Scientist: The target is a head-tail adaptor protein from Actinomadura, possibly a single domain of it: MGNPVGAVMGLLAATLGPDSLTVIQPGPTDAHGDPAGPDARALVAGCQVQPAGSTENNDSGDTVTTRMRVYAPAYAPVTATSRIEWNTLPWDVEGEPQVWPGPTGAPHHMEFVIVRTTG

The starting design is a nanobody: EVQLVESGGGVVQPGGSLRLSCVASRIILGLYSVAWYRQTPGNQRDWLATIATNGGTFYADSVKGRFTVSRDNAKNTVYLQMNSLRPEDTALYYCRDETLGYWGQGTLVTVSS

Folding the sequences together gives this model.
């Protein structure tokens, strides 16, 4: 089962946590690189978002990078180029999202890090 | 594996109509934004129309008023109704899942006088 509706639509009773994310993929561009069509947006419920640390850029002295680790349903539509809205703030995906197997070897959940830089 | 399969292409005279279908396996298209593109030889794929998860529809200026995108979730299918076809609409037509990035193999539409 490659893309279970229950994990996205809440068919399964268990969730990873109480958090919801909006996943945003950039829309198409025209031949000149200008926006042509809409961004694709998808709500992903049943996630858990946890602190994963913050760093201050000592070279500039005024930027802070905040990282949150996200546990999401295994087939959440998140890629390395996705943007995330969570807690009313915009976040970028850091690195490649990874799908982890459960005890049976079937996909269990997805993990990825989201980052926000302020300054 | 996830597959998107376009069908309904063919040869039609100018002013004619065609209805294209995009059916998916292994994913539920109703959960995702789905778009139609077309490509002529030597050119990039051009975006034509999108149907969003909430049912909203969006069109490129070149096809607005002539093409209509729609969705039938019971059949896991997205359609492109093409009316008032012109010779410049001749192309290979693709559907794409805009959320996950999957492409179909394409269906050829030829509009010739």
């Amino acid at each position: 089962m490659g893309n279970p509706v229950g994990a996205v639509m809440g068919l399964l009773a268990a969730t990873l946590g109480p958090d919801s994310l909006t996943v945003i993929q950039p829309g198409p561009t025209d031949a000149h690189g200008d926006p042509a069509g809409p961004d694709a947006r998808a709500l992903v419920a049943g996630c858990q978002v946890q602190p994963a640390g913050s760093t201050e850029n000592n070279d500039s002295g005024d930027t802070v990078t905040t990282r949150m680790r996200v546990y999401a349903p295994a087939y959440a539509p998140v890629t390395a180029t996705s943007r995330i809205e969570w807690n009313t703030l915009p976040w970028d995906v850091e690195g490649e999202p990874q799908v982890w197997p459960g005890p049976t070897g079937a996909p269990h959940h997805m993990e990825f890090v989201i980052v926000r830089t302020t300054g | 594996e996830v597959q998107l399969v376009e069908s309904g292409g063919g040869v039609v005279q100018p002013g004619g109509s065609l209805r294209l279908s995009c059916v998916a396996s292994r994913i539920i298209l109703g959960l995702y934004s789905v778009a139609w593109y077309r490509q002529t030889p030597g050119n990039q794929r051009d975006w034509l129309a999108t149907i969003a998860t909430n049912g909203g529809t969006f069109y490129a200026d070149s096809v607005k008023g002539r093409f209509t995108v729609s969705r039938d979730n019971a059949k896991n299918t997205v359609y492109l109704q093409m009316n008032s076809l012109r010779p410049e609409d001749t192309a290979l037509y693709y559907c794409r899942d805009e959320t996950l990035g999957y492409w179909g193999q394409g269906t050829l539409v030829t509009v010739s006088s």

How does it sit?

Colleague: With sequential numbering along each chain, not an antibody scheme, the binder's framework residues Y37 and W47 lie against target P28. W47 also covers target loop residues A36, G37 and P38, and CDR2 residues T50 and F58 join it at P38. In CDR1, I28 meets target V5 and S33 meets target A40. In CDR3, T99 and L100 rest on target P77, and the T99 backbone hydrogen-bonds to target Q25. All structures and effects on binding here are computed, not measured.

Scientist: What does the first step, Y32->G + T50->A + L100->F, do to the binder?

Colleague: It scores below the start. Originally Y32 grazes target P77, L100 lies against it and T50 meets target P38, but the variant has no reliable pose. Shrinking two side chains may remove useful surface, though no mutation is tested alone.

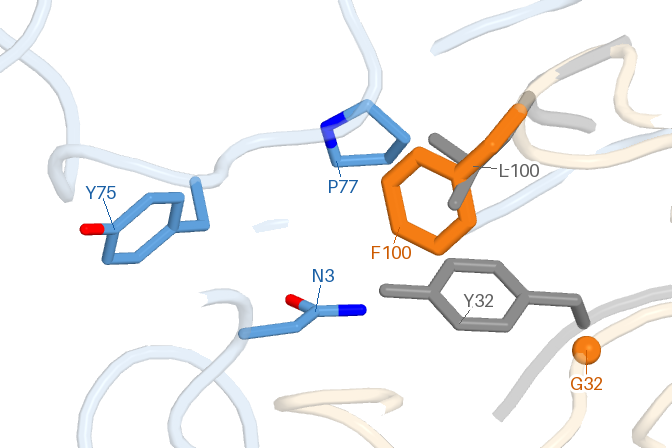
L100->F and Y32->G overlaid on the earlier pose near target N3, Y75 and P77, with old side chains gray, new ones orange and target residues blue. Dashes in these pictures mark polar contacts in a single prediction; the text goes by what most predictions agree on, which may be fewer bonds.

Scientist: What about F58->Y + L100->R?

Colleague: Computed binding goes down. The pair adds a hydroxyl beside target P38 and a charge beside target P77, where the contacts were nonpolar. The variant's placement is uncertain, so I cannot say which matters.

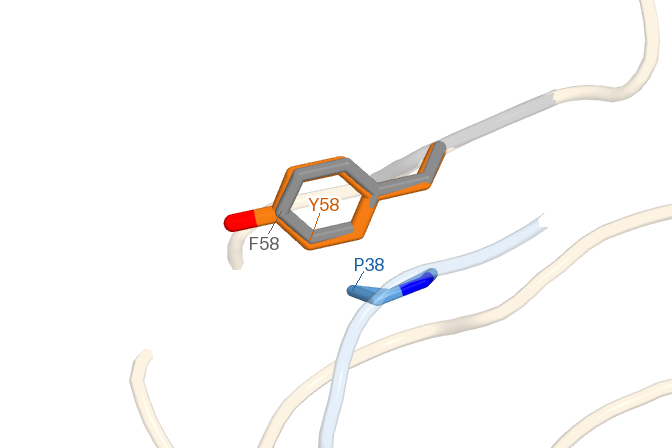
F58->Y overlaid on the earlier pose beside target P38.

Scientist: And I27->V + T53->I + F58->Y?

Colleague: That underperforms in silico. Binder I27 has no stable contact, T53 only brushes target R41, and F58 leans on target P38. Isoleucine removes the hydroxyl at 53, but without a dependable pose the cause stays open.

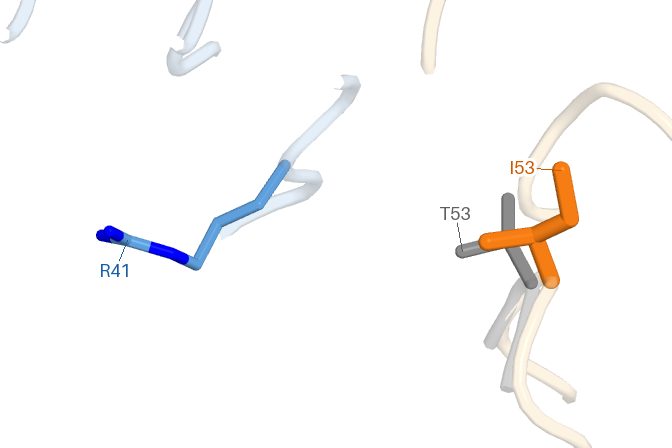
T53->I superimposed on the earlier pose near target R41.

Scientist: How does I28->E + F58->I + L100->V fare?

Colleague: It is predicted to weaken binding. The original residues touch target V5, P38 and P77, respectively. Charging one nonpolar contact and trimming the others could cost packing, although the new contacts are unresolved.

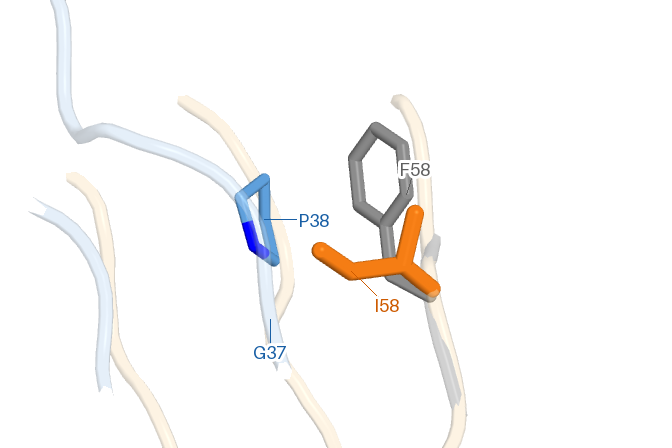
F58->I overlaid on the earlier pose near target G37 and P38.

Scientist: What happens with E98->Q alone, in CDR3?

Colleague: It is computed to be unfavorable. E98 only skims target Q25, P28 and A40. Glutamine keeps its size and drops its charge, yet yields no trustworthy pose. Such light contacts do not explain the loss.

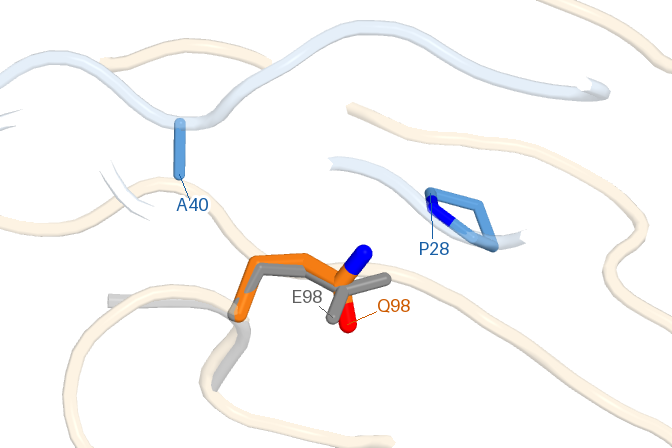
E98->Q placed on the earlier pose near target P28 and A40.

Scientist: And R26->Y, in CDR1?

Colleague: It scores below the working design, which is still the start. R26 has no consistent partner on the target and the tyrosine variant cannot be placed reliably, so the contacts offer no reason.

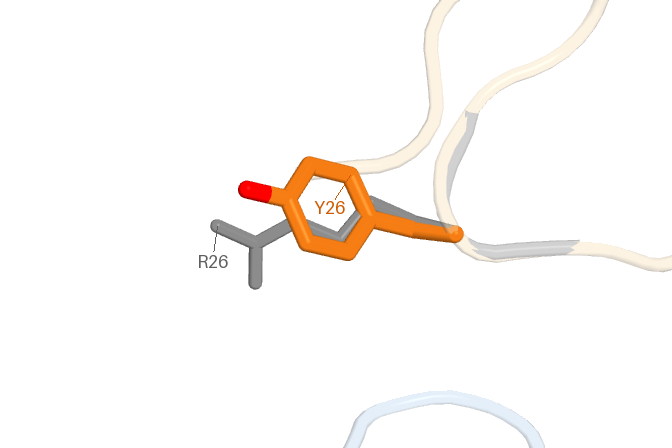
R26->Y overlaid on the earlier pose, with no target residue near enough to draw.

Scientist: What does E98->V do?

Colleague: Computed binding drops. A short, branched, nonpolar side chain replaces the glutamate near target P28 and A40, and how the binder then sits is uncertain.

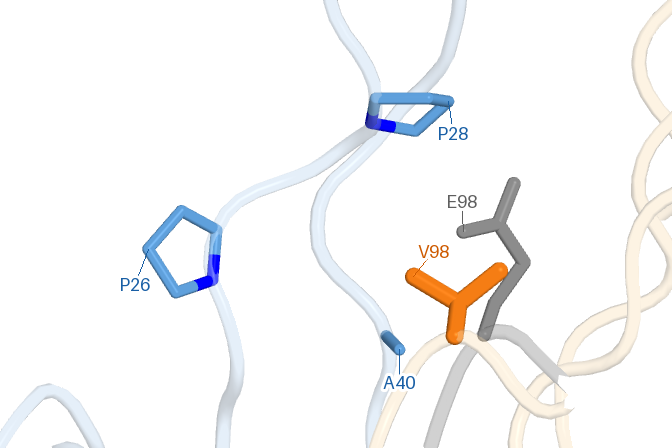
E98->V with target P26, P28 and A40.

Scientist: How about Y32->M, in CDR1?

Colleague: It underperforms in silico. Flexible methionine replaces a ring that lightly touches target P77. The ring may help shape the binder's loop, but there is no firm pose to support that inference.

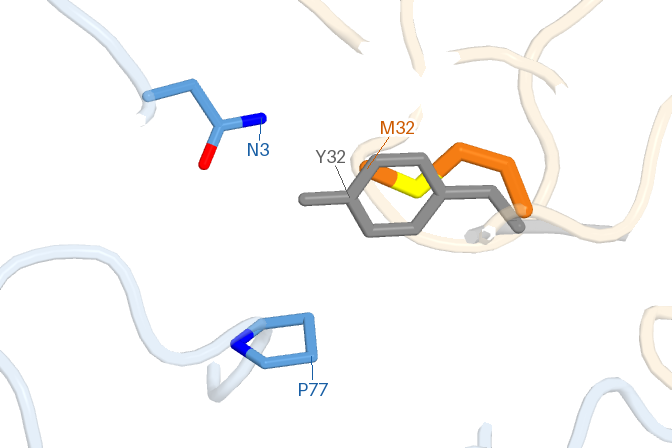
Y32->M superimposed on the earlier pose near target N3 and P77.

Scientist: And T53->K, in CDR2?

Colleague: That is predicted to weaken binding. T53 sits at the edge of target R41, so lysine could bring like charges together. Repulsion is only a guess, since the variant's position is unclear.

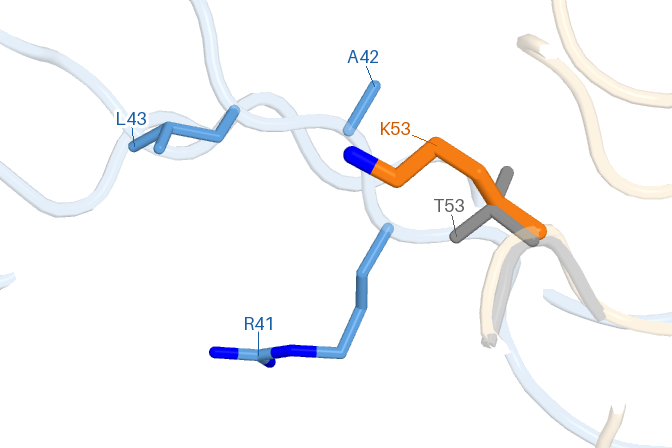
T53->K overlaid on the earlier pose near target R41, A42 and L43.

Scientist: What comes of E98->S?

Colleague: It scores below the working design, again without a settled pose. Serine is polar but has less reach toward target Q25, P28 and A40. Glutamine, valine and serine all lose, suggesting that the negative charge matters, perhaps within the binder itself.

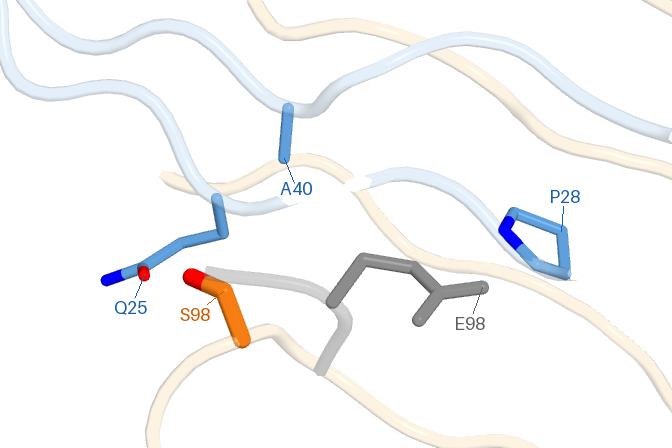
E98->S placed on the earlier pose near target Q25, P28 and A40.

Scientist: And I27->L + F58->H?

Colleague: The pair is computed to be unfavorable. I27 has no lasting target contact, while F58 rests on target P38. The smaller, more polar histidine may cover that proline less well, but the pose is doubtful and the mutations are not separated.

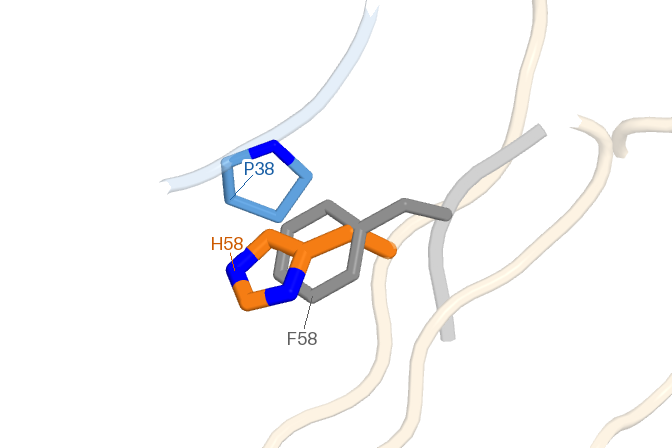
F58->H beside target P38.

Scientist: What does V34->I + F58->Y + T99->L give?

Colleague: It scores far above the start and becomes the working design. Position 34, in CDR1, has no regular target contact before or after, and Y58 meets target P38 as phenylalanine did. Position 99 loses its backbone hydrogen bond to target Q25, but leucine keeps P77 and adds A40, R41 and A42. The binder also shifts, letting T53 hydrogen-bond to the backbone of target R41.

Leucine plausibly fills a largely nonpolar patch that threonine covers poorly. Still, the three mutations arrive together, so none can take the credit alone.

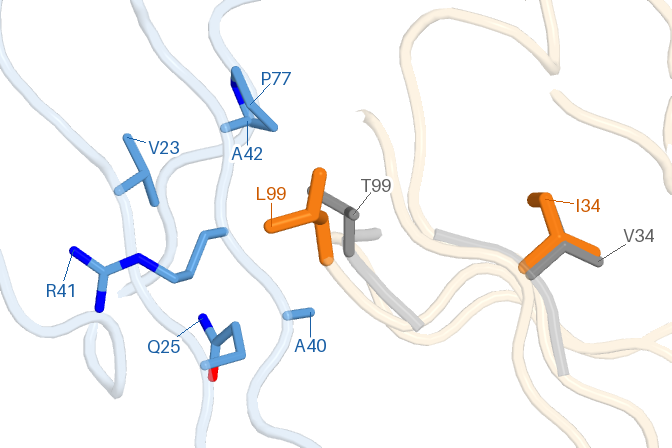
T99->L and V34->I with target V23, Q25, A40, R41, A42 and P77.

Scientist: From there, what does L99->Y do?

Colleague: Computed binding falls sharply, so leucine stays. L99 nestles among target A40, R41, A42 and P77, whereas the tyrosine variant has no convincing placement. A long, rigid ring with a hydroxyl may not fit that space.

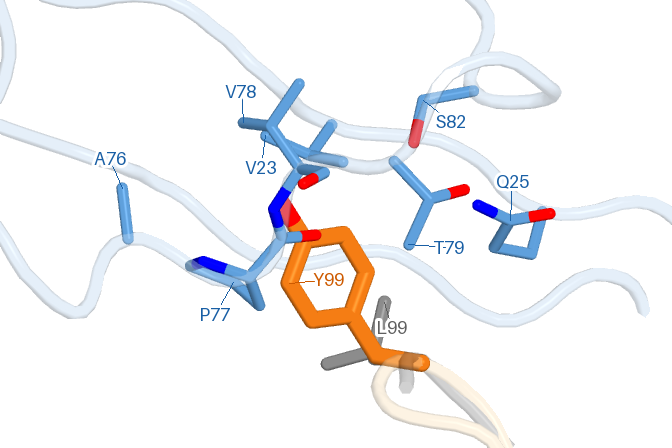
L99->Y overlaid on the earlier pose near target residues including V23, Q25, P77 and T79.

Scientist: And I28->P + L99->I?

Colleague: It scores below the working design. Binder I28, which now lies against target M9, loses steady contact as proline. I99 keeps target A40, A42 and P77, touches Q25 and restores the backbone hydrogen bond to it, but gives up R41. That hydrogen bond is evidently not enough. The cost could come from isoleucine's different branching, or from proline removing a contact and constraining CDR1.

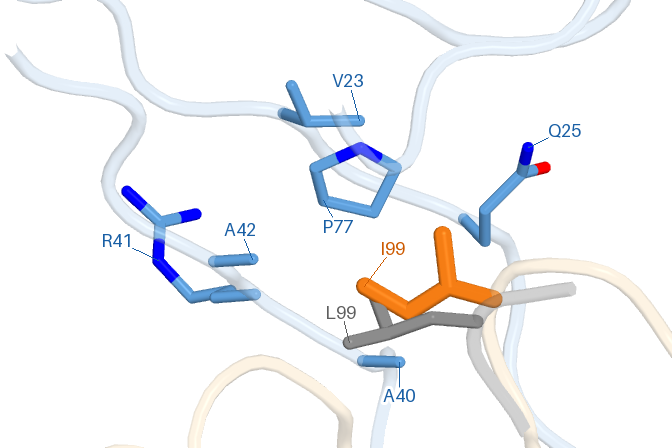
L99->I with target V23, Q25, A40, R41, A42 and P77.

Scientist: How does G30->R + Y32->W, both in CDR1, turn out?

Colleague: It is predicted to strengthen binding, and both mutations carry forward. Y32 rests only on target P77, whereas W32 spans A42, Y75 and P77. Position 30 has no stable contact as either glycine or arginine at this step. The pose moves, and L99 gains target V23. Tryptophan's broader ring probably suits this aromatic and nonpolar surface, though replacing a flexible glycine could also help by reshaping the loop.

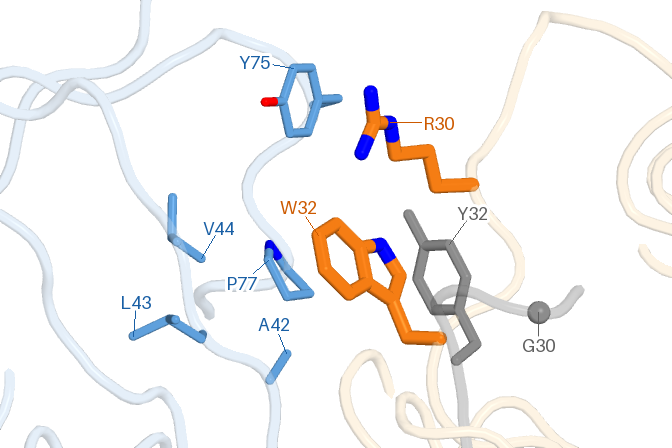
Y32->W and G30->R with target A42, L43, V44, Y75 and P77.

Scientist: What about L100->R by itself?

Colleague: Computed binding goes up, and the mutation joins the working design. Arginine keeps leucine's contact with target P77 and adds a hydrogen bond to the backbone of target Y75. Its long carbon stem can lie against proline while its tip donates to a carbonyl, a likely source of the gain. Elsewhere, binder L31 picks up target P77, while S33 loses target A40 and L99 loses target A42.

The same mutation underperforms when paired with F58->Y on the starting design. Y58 is present here too, so arginine's value appears to depend on the surrounding residues and pose.

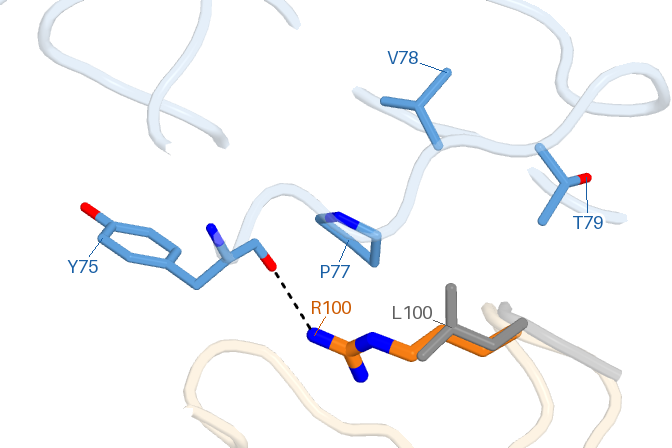
L100->R with target Y75, P77, V78 and T79.

Scientist: Which design comes out best overall?

Colleague: The one carrying G30->R + Y32->W + V34->I + F58->Y + T99->L + L100->R: EVQLVESGGGVVQPGGSLRLSCVASRIILRLWSIAWYRQTPGNQRDWLATIATNGGTYYADSVKGRFTVSRDNAKNTVYLQMNSLRPEDTALYYCRDELRGYWGQGTLVTVSS

It scores far above the start, and its interface is predicted with confidence. In this model R30 lies against target Y75 and hydrogen-bonds to it, L31 touches target Y75 and P77, and framework Q44 meets target A31. W32 is no longer among the steady contacts, so its exact role is uncertain.

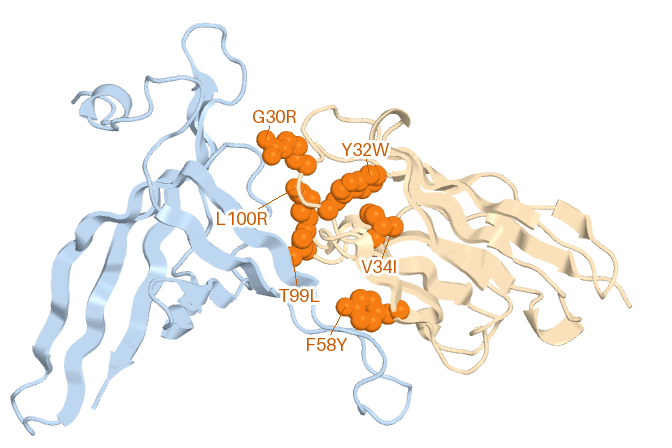
The whole final complex, with the target pale blue, the binder pale orange and side chains that differ from the start as orange spheres.

Scientist: So what does this target want from a binder?

Colleague: The predictions favor covering its exposed loop prolines. Aromatic Y37, W47 and Y58 on the binder, helped by T50, do that around target P28 and P38, while L31, L99 and R100 gather around target P77. At binder position 99 they favor a medium-sized aliphatic side chain, leucine, which also reaches target V23, A40 and R41. Around this packing they favor hydrogen bonds, from small, polar T53 to the backbone of target R41 and from arginines at 30 and 100 to target Y75.

They disfavor tyrosine at 99 most clearly. On the starting design they also disfavor lysine at 53, methionine in place of the aromatic ring at 32, and each tested replacement of E98 or R26, so a residue with little target contact is not necessarily free to change.